Target, an archaeal cold-shock protein: MEGTVKWFNRRKGYGFLAGDDGNEYFVHHSAVQGDAFLNENDKVTFEPVQDDRGRKAQNVVKADGQGQEQEQEEEQKEE

Starting binder, a 122-residue nanobody (VHH): EVQLQASGGGLVQAGGSLRLSCAASGSIDSSWAVAWYRQSPGKERELVAKSVRGKTTYADSVKGRFTISNDAAKNTVDLQMNSLKPEDTAVYYCNAIDLVYYFLGNDEGGVWGQGTQVTVSS

Modelled complex:
């Protein structure tokens, strides 16, 4: 499934994704492949999982840009 | 570190209202999953109400009568109980868990308040 990072708190190690299905998904940093850092508005692919605690993302991968969406936003967020 | 203290239990007549309050010693905000459970004599403990990221879930037996809410200014999780019935008689427990532990299934990261007795007379 494709989605976008809504927000990610680096200190607590978790955040939420907006899936392209219109649902919100919990993401823990340990589910992010390659130890990549997630930033607000990053595009990702992930495996949606749902249980009695809610919707979760697993195998989260930042989309490699074949587009143009990441350079300016990443620099601004690191400030 | 976070400790919970449940209060507001007591004796009430059928059709009455009661407000339970669960006070926290630490900050509880939108980063916590919060819930109320109850256990009546001879029955299993059951979920009454749960609030996670603004989504509320209620047991069918209390839907439309009970409301879970957070009060960030008071740092409490409240359960407003209206139109009480004798079958609502139980010990009520509050529970809170940081979302990171909640979603990872680490229940040992959560905290329980002591129970408060609610008795509804017919």
């Amino acid at each position: 499934m494709e989605g976008t990072v809504k927000w990610f708190n680096r200190r607590k190690g978790y955040g939420f994704l907006a899936g392209d299905d219109g649902n919100e998904y919990f993401v823990h940093h340990s589910a992010v492949q390659g130890d990549a850092f997630l930033n607000e508005n990053d595009k990702v692919t992930f495996e949606p999982v749902q249980d009695d605690r809610g919707r979760k993302a697993q195998n989260v991968v930042k989309a490699d840009g074949q587009g143009q969406e990441q350079e300016q936003e990443e620099e601004q967020k690191e400030e | 570190e976070v400790q919970l203290q449940a209060s507001g239990g007591g004796l009430v007549q059928a059709g009455g209202s009661l407000r339970l309050s669960c006070a926290a010693s630490g900050s509880i905000d939108s980063s916590w999953a919060v819930a109320w459970y109850r256990q009546s004599p001879g029955k299993e403990r059951e979920l009454v109400a749960k609030s996670v990221r603004g989504k509320t879930t209620y047991a069918d037996s209390v839907k439309g009568r009970f409301t879970i809410s957070n009060d960030a200014a008071k740092n409490t999780v409240d359960l407003q109980m209206n139109s009480l019935k004798p079958e609502d008689t139980a010990v009520y427990y509050c529970n809170a868990i940081d979302l990171v532990y909640y979603f990872l299934g680490n229940d040992e990261g959560g905290v329980w308040g002591q129970g408060t007795q609610v008795t509804v007379s017919s």

The site comprised target Lys6, Tyr14, Phe16, Glu24, Phe26, His28, Arg55 and Lys56 on strands, and Lys12, Asp52, Arg53 and Gly54 in loops, offering both aromatic rings and charged side chains. Residues are numbered sequentially along each chain, not by an antibody scheme, and both chains have an Arg53. All substitutions were made in the binder, each time on the best design so far (the incumbent). Structures and binding effects alike were computed, not measured.

## Design 1: Ser31 and Phe103

Adding Ser31 to Tyr in CDR1 and Phe103 to Leu in CDR3 was predicted to make binding much weaker. Ser31 had only grazed target Lys12 and Tyr14, whereas Phe103 had nestled against target Phe16, Phe26, Arg53, Gly54 and Lys56, its backbone hydrogen-bonded to that lysine. The variant could not be placed reliably on the target. Crowding at 31 or loss of the ring at 103 could have been responsible.

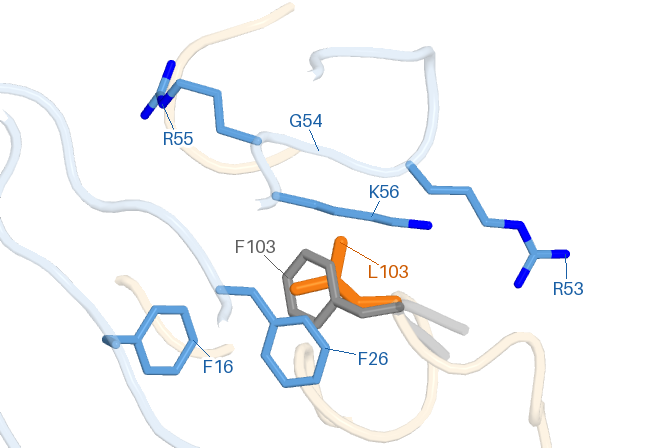
Phe103 to Leu, with the old side chain gray, the new one orange, and target residues including Phe16, Phe26 and Lys56 blue. These views use one predicted model apiece and draw its polar contacts as dashes; some don't hold up in repeat predictions, and the text doesn't count them.

## Design 2: Val34 and Val100

With Val34 to Thr in CDR1 and Val100 to Leu in CDR3, the complex was expected to be more stable. Neither side chain at 34 engaged the target consistently. Val100 had rested on target Tyr14, and the longer leucine also reached His28. Fuller coverage of these rings plausibly helped, although neither substitution was tested alone. Both were carried forward.

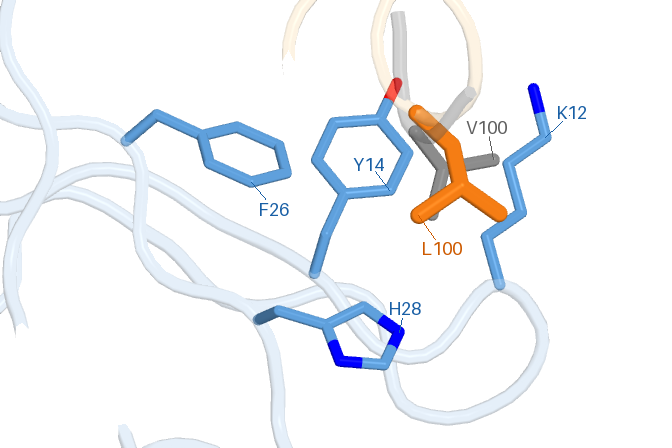
Val100 to Leu, shown with target Lys12, Tyr14, Phe26 and His28.

## Design 3: Ser31

Modelled binding under Ser31 to Phe was severely impaired. Serine had sat at the fringe of target Lys12 and Tyr14, and with phenylalanine no dependable arrangement of the complex emerged. There may be too little room here for a ring, in which case Tyr31 alone could have accounted for design 1.

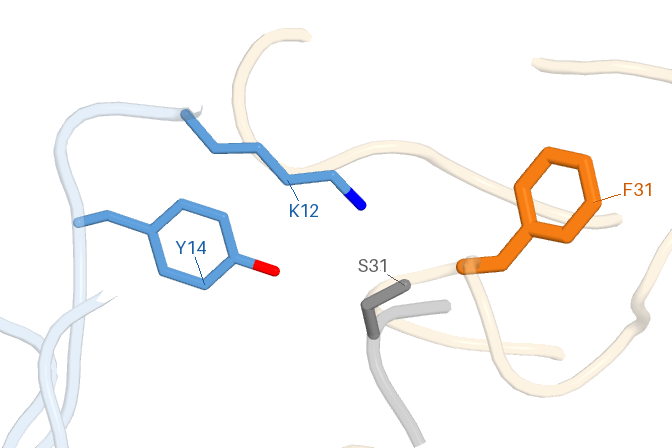
Ser31 to Phe, overlaid on the earlier design's pose, with target Lys12 and Tyr14.

## Design 4: Asp107

Predicted affinity after Asp107 to Trp in CDR3 stood below that of the incumbent. Aspartate had formed a salt bridge with target Arg53, and tryptophan lay against that arginine instead. An indole can associate favorably with a guanidinium group, but here it apparently did not make up for the charge pair.

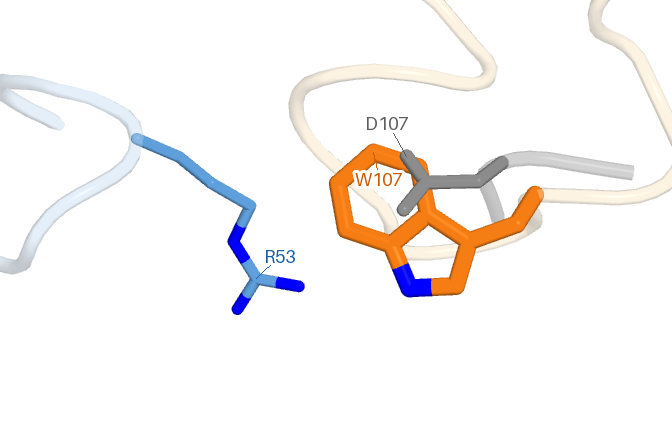
Asp107 to Trp, shown with target Arg53.

## Design 5: Lys50

Our model estimated that Lys50 to Tyr in CDR2 diminished binding. The lysine had donated a hydrogen bond to the backbone of target Asp52, while tyrosine found no lasting partner. Binder Phe103 also lost contact with target Gly54. A flexible side chain ending in an amine seemed better able to reach this loop than a rigid phenol.

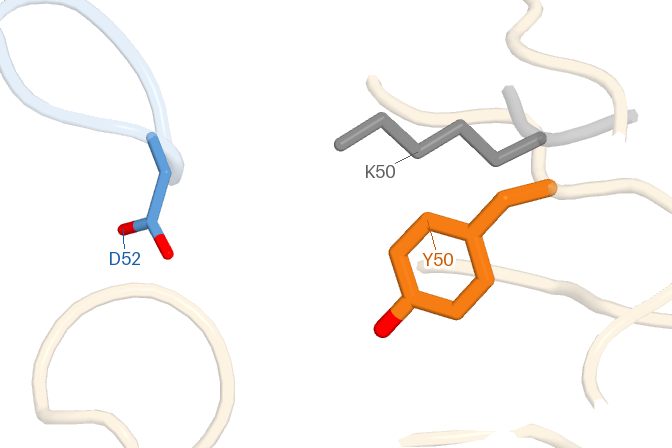
Lys50 to Tyr, shown with target Asp52.

## Design 6: Gly105

The Gly105 to Pro variant, altered in CDR3, was predicted to perform worse than the incumbent. Proline pressed against target Arg53, which glycine had only brushed, and binder Leu104 gained contact with target Phe26. However, binder Lys50 lost its hydrogen bond to target Asp52, and binder Asp107 its salt bridge to target Arg53. Proline's restricted backbone may have reshaped the loop, trading polar bonds for less useful packing.

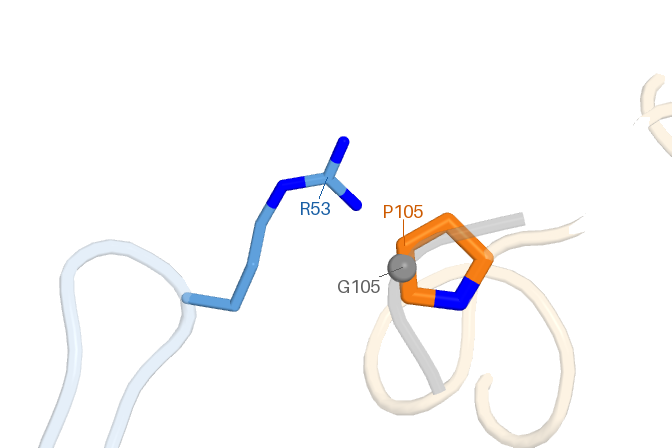
Gly105 to Pro, shown with target Arg53.

## Design 7: Asp98

Introducing Asp98 to Pro in CDR3 was predicted to make binding tighter. The contacts did not explain this, since aspartate had formed a salt bridge with target Lys12 and proline made no persistent contact. Proline may have steadied the backbone leading into binder Leu99 and Leu100. This design became the incumbent.

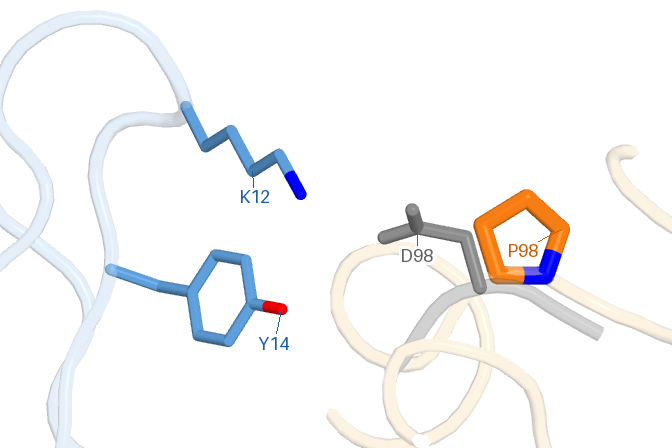
Asp98 to Pro, shown with target Lys12 and Tyr14.

## Design 8: Tyr102 and Phe103

Once CDR3 acquired Tyr102 to His and Phe103 to His, the modelled complex was far less stable. Tyr102 had lain against target Arg53, with hydrogen bonds involving the backbone of each. The binder now sat differently: His102 had no consistent partner, and His103 packed and hydrogen-bonded only with target Arg53, leaving Phe16 and Phe26. The smaller, more polar imidazole probably suited that aromatic surface poorly, though the two substitutions were not separated.

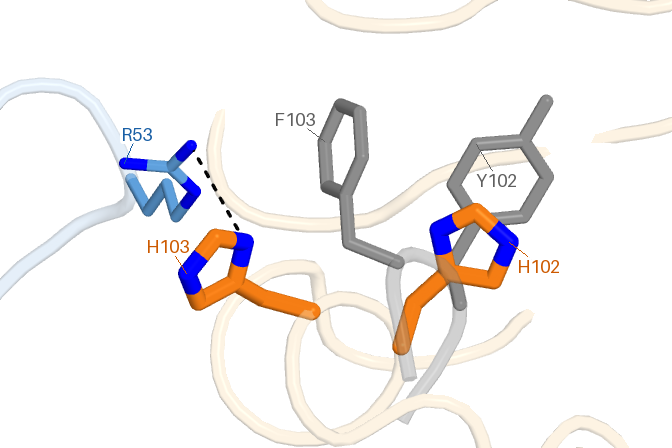
Tyr102 to His and Phe103 to His, with target Arg53 and the old binder overlaid on the new pose.

## Design 9: Leu99

Computed binding under Leu99 to Tyr in CDR3 was impaired. Leucine had spanned target Tyr14 and Phe16, but tyrosine retained only Tyr14. A branched aliphatic side chain appeared to fit these rings better than a longer, flat one.

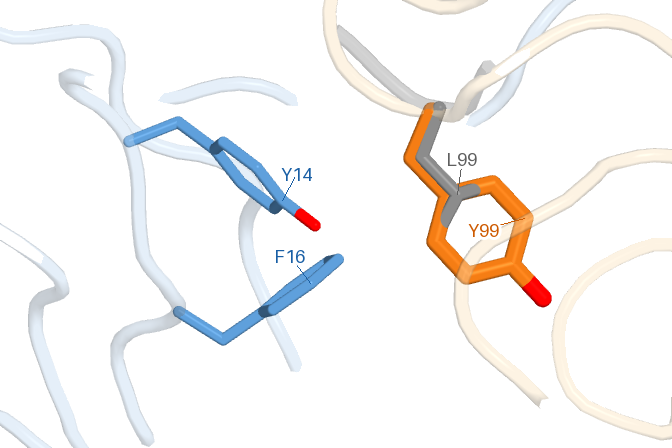
Leu99 to Tyr, shown with target Tyr14 and Phe16.

## Design 10: Binder Arg53 and Tyr102

After Arg53 to Tyr in CDR2 and Tyr102 to Arg in CDR3, predicted affinity fell far below that of the incumbent. Binder Arg53 had leaned on target Phe16 and formed a salt bridge with Glu24, despite the nearby positive charge of Lys6. The variant yielded no trustworthy binding geometry. Tyrosine could not supply that salt bridge, and Arg102 might have been repelled by target Arg53, the former partner of Tyr102. Either effect could have contributed.

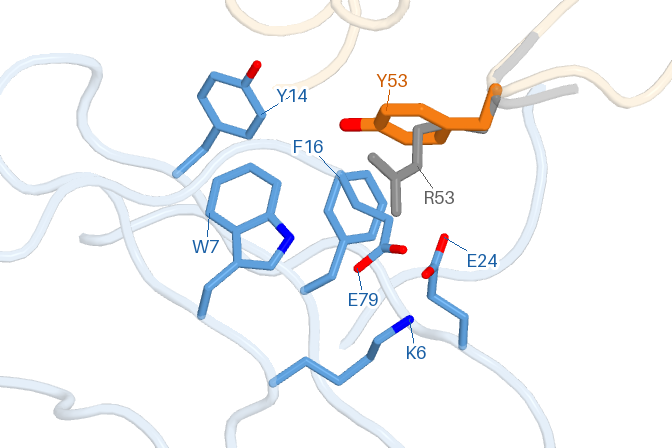
Binder Arg53 to Tyr, overlaid on the earlier design's pose, with target residues including Lys6, Phe16 and Glu24.

## Design 11: Ser30 and Phe103

Our model estimated that Ser30 to Asn in CDR1, together with Phe103 to Arg, greatly diminished binding. The binder's placement became uncertain. Ser30 had made no regular contact, so suspicion fell on Arg103, which would bring a positive charge to the nonpolar rings of target Phe16 and Phe26, near Arg53 and Lys56. That substitution was not tested alone, however.

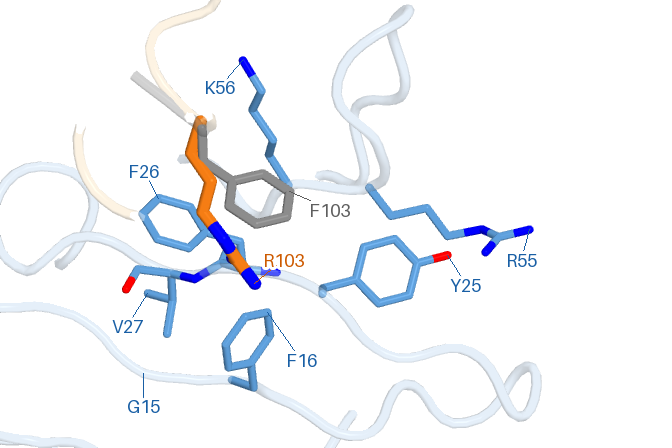
Phe103 to Arg, overlaid on the earlier design's pose, with target residues including Phe16, Phe26, Arg55 and Lys56.

## Design 12: Gly109

The Gly109 to Tyr variant, altered in CDR3, was predicted to outperform the incumbent and was carried forward. Neither residue held a contact with the target, so the interface offered no direct explanation. Replacing a flexible glycine might have limited the loop's motion.

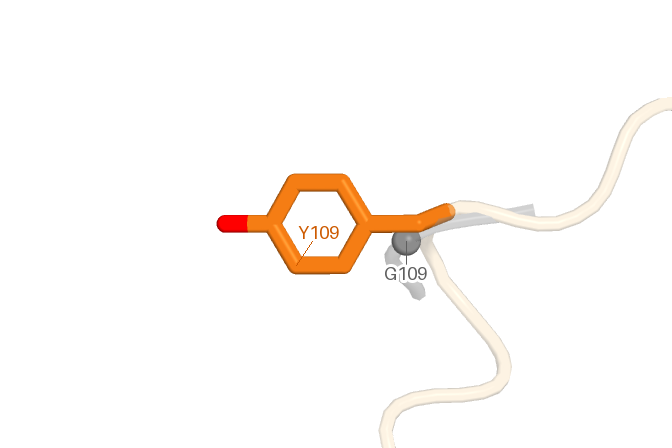
Gly109 to Tyr, with no target residue near enough to be drawn.

## Design 13: Leu99 and Leu100

Adding Leu99 to Met and Leu100 to Phe was expected to make binding much weaker. Met99 kept target Phe16 but lost Tyr14. Phe100 reached target Tyr14 and His28, whereas Leu100 in this incumbent touched only Tyr14. As in design 9, position 99 no longer bridged its rings, which may have mattered, although the bulk of Phe100 could also have been unfavorable.

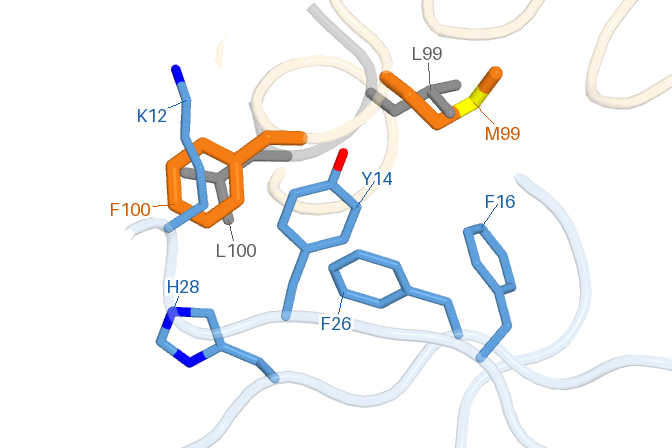
Leu99 to Met and Leu100 to Phe, with target residues including Tyr14, Phe16 and His28.

## Design 14: Phe103

With Phe103 to Tyr, the complex was computed to be about as stable as before, and the incumbent was retained. Tyrosine no longer lay against target Arg53 or Gly54, but it preserved the packing with Phe16, Phe26 and Lys56 and the backbone hydrogen bond to Lys56. These shared interactions were probably the main contribution of this position.

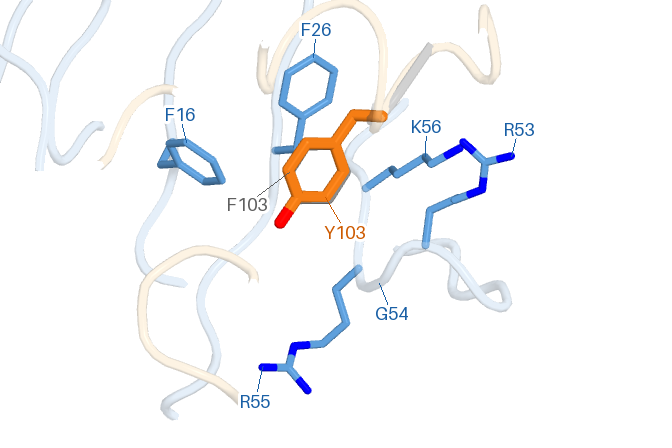
Phe103 to Tyr, with target residues including Phe16, Phe26 and Lys56.

## Design 15: Leu104

Predicted binding under Leu104 to Gly in CDR3 was strongly impaired. Leucine had rested against target His28, and without it the model found no convincing way to seat the binder. Glycine removed a hydrophobic side chain and may also have loosened the backbone beside binder Phe103.

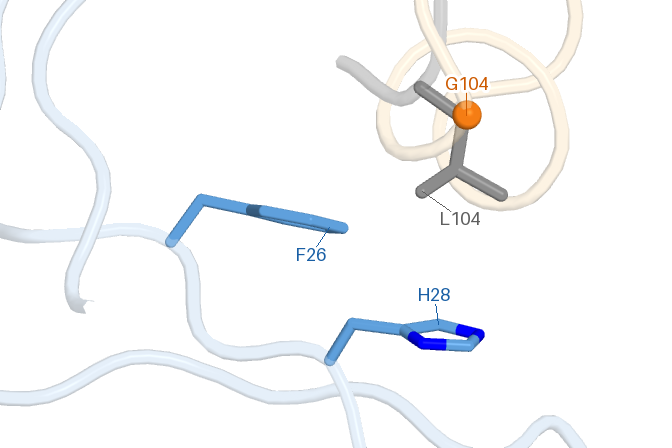
Leu104 to Gly, overlaid on the earlier design's pose, with target Phe26 and His28.

## Design 16: Leu104 and Gly105

Modelled affinity after Leu104 to Ser and Gly105 to Trp stood far below that of the incumbent. Ser104 gave up target His28 and merely skimmed Lys56. Trp105 lay along target Asp51, Asp52 and Arg53 and hydrogen-bonded to Asp51. Binder Leu100 regained target His28, and binder Lys55 was no longer near the like charge of target Arg55. Against these apparent gains, binder Lys50 and Tyr102 lost their hydrogen bonds to the target backbone at Asp52 and Arg53. Both the missing leucine and a disturbed fit to the target loop were plausible causes.

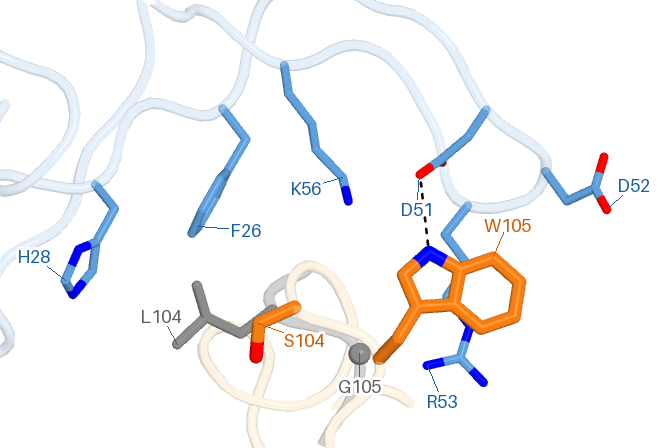
Leu104 to Ser and Gly105 to Trp, with target residues including His28, Asp51, Asp52 and Arg53.

## The final design and the target's preferences

Design 12 was the best overall, carrying Val34 to Thr, Asp98 to Pro, Val100 to Leu and Gly109 to Tyr. It was predicted to bind far better than the starting nanobody, with moderate confidence in the modelled interface.

Final binder: EVQLQASGGGLVQAGGSLRLSCAASGSIDSSWATAWYRQSPGKERELVAKSVRGKTTYADSVKGRFTISNDAAKNTVDLQMNSLKPEDTAVYYCNAIPLLYYFLGNDEYGVWGQGTQVTVSS

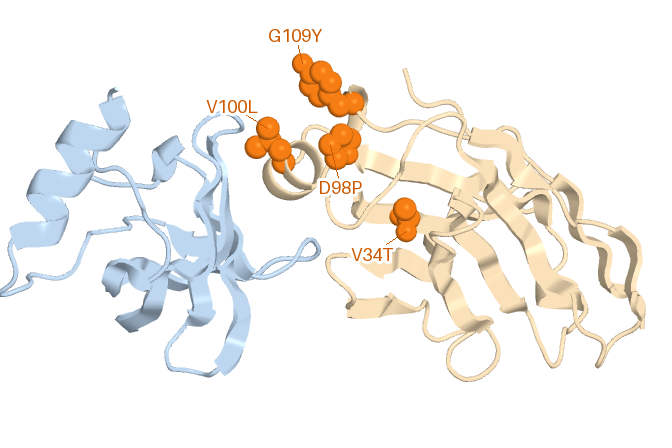
The final complex, with the target pale blue, the binder pale orange and the side chains that differ from the start as orange spheres.

The predictions favored a hydrophobic CDR3 over the target's aromatic strands. This meant Phe or Tyr at binder position 103 against target Phe16 and Phe26, Leu99 across target Tyr14 and Phe16, and Leu104 on target His28. Leu100 on target Tyr14 was also favored, though only tested together with Thr34. Around this core, the preferred designs held the target loop through polar bonds, from binder Lys50 to the backbone of target Asp52 and from the acidic binder Asp107 to target Arg53. They also kept binder Tyr102 on target Arg53 and binder Arg53 paired with target Glu24, although neither was varied alone. Pro98 and Tyr109 were favored without steady target contact, possibly by shaping CDR3.

The predictions argued against an aromatic ring at binder position 31, Tyr at 50 or 99, Trp at 107 and removal of the Leu104 side chain. On the evidence of paired substitutions, they also disfavored His or Arg at 103. Gly105 was best left in place, as both designs that replaced it gained packing but lost existing polar bonds to the target loop and were predicted to bind less well.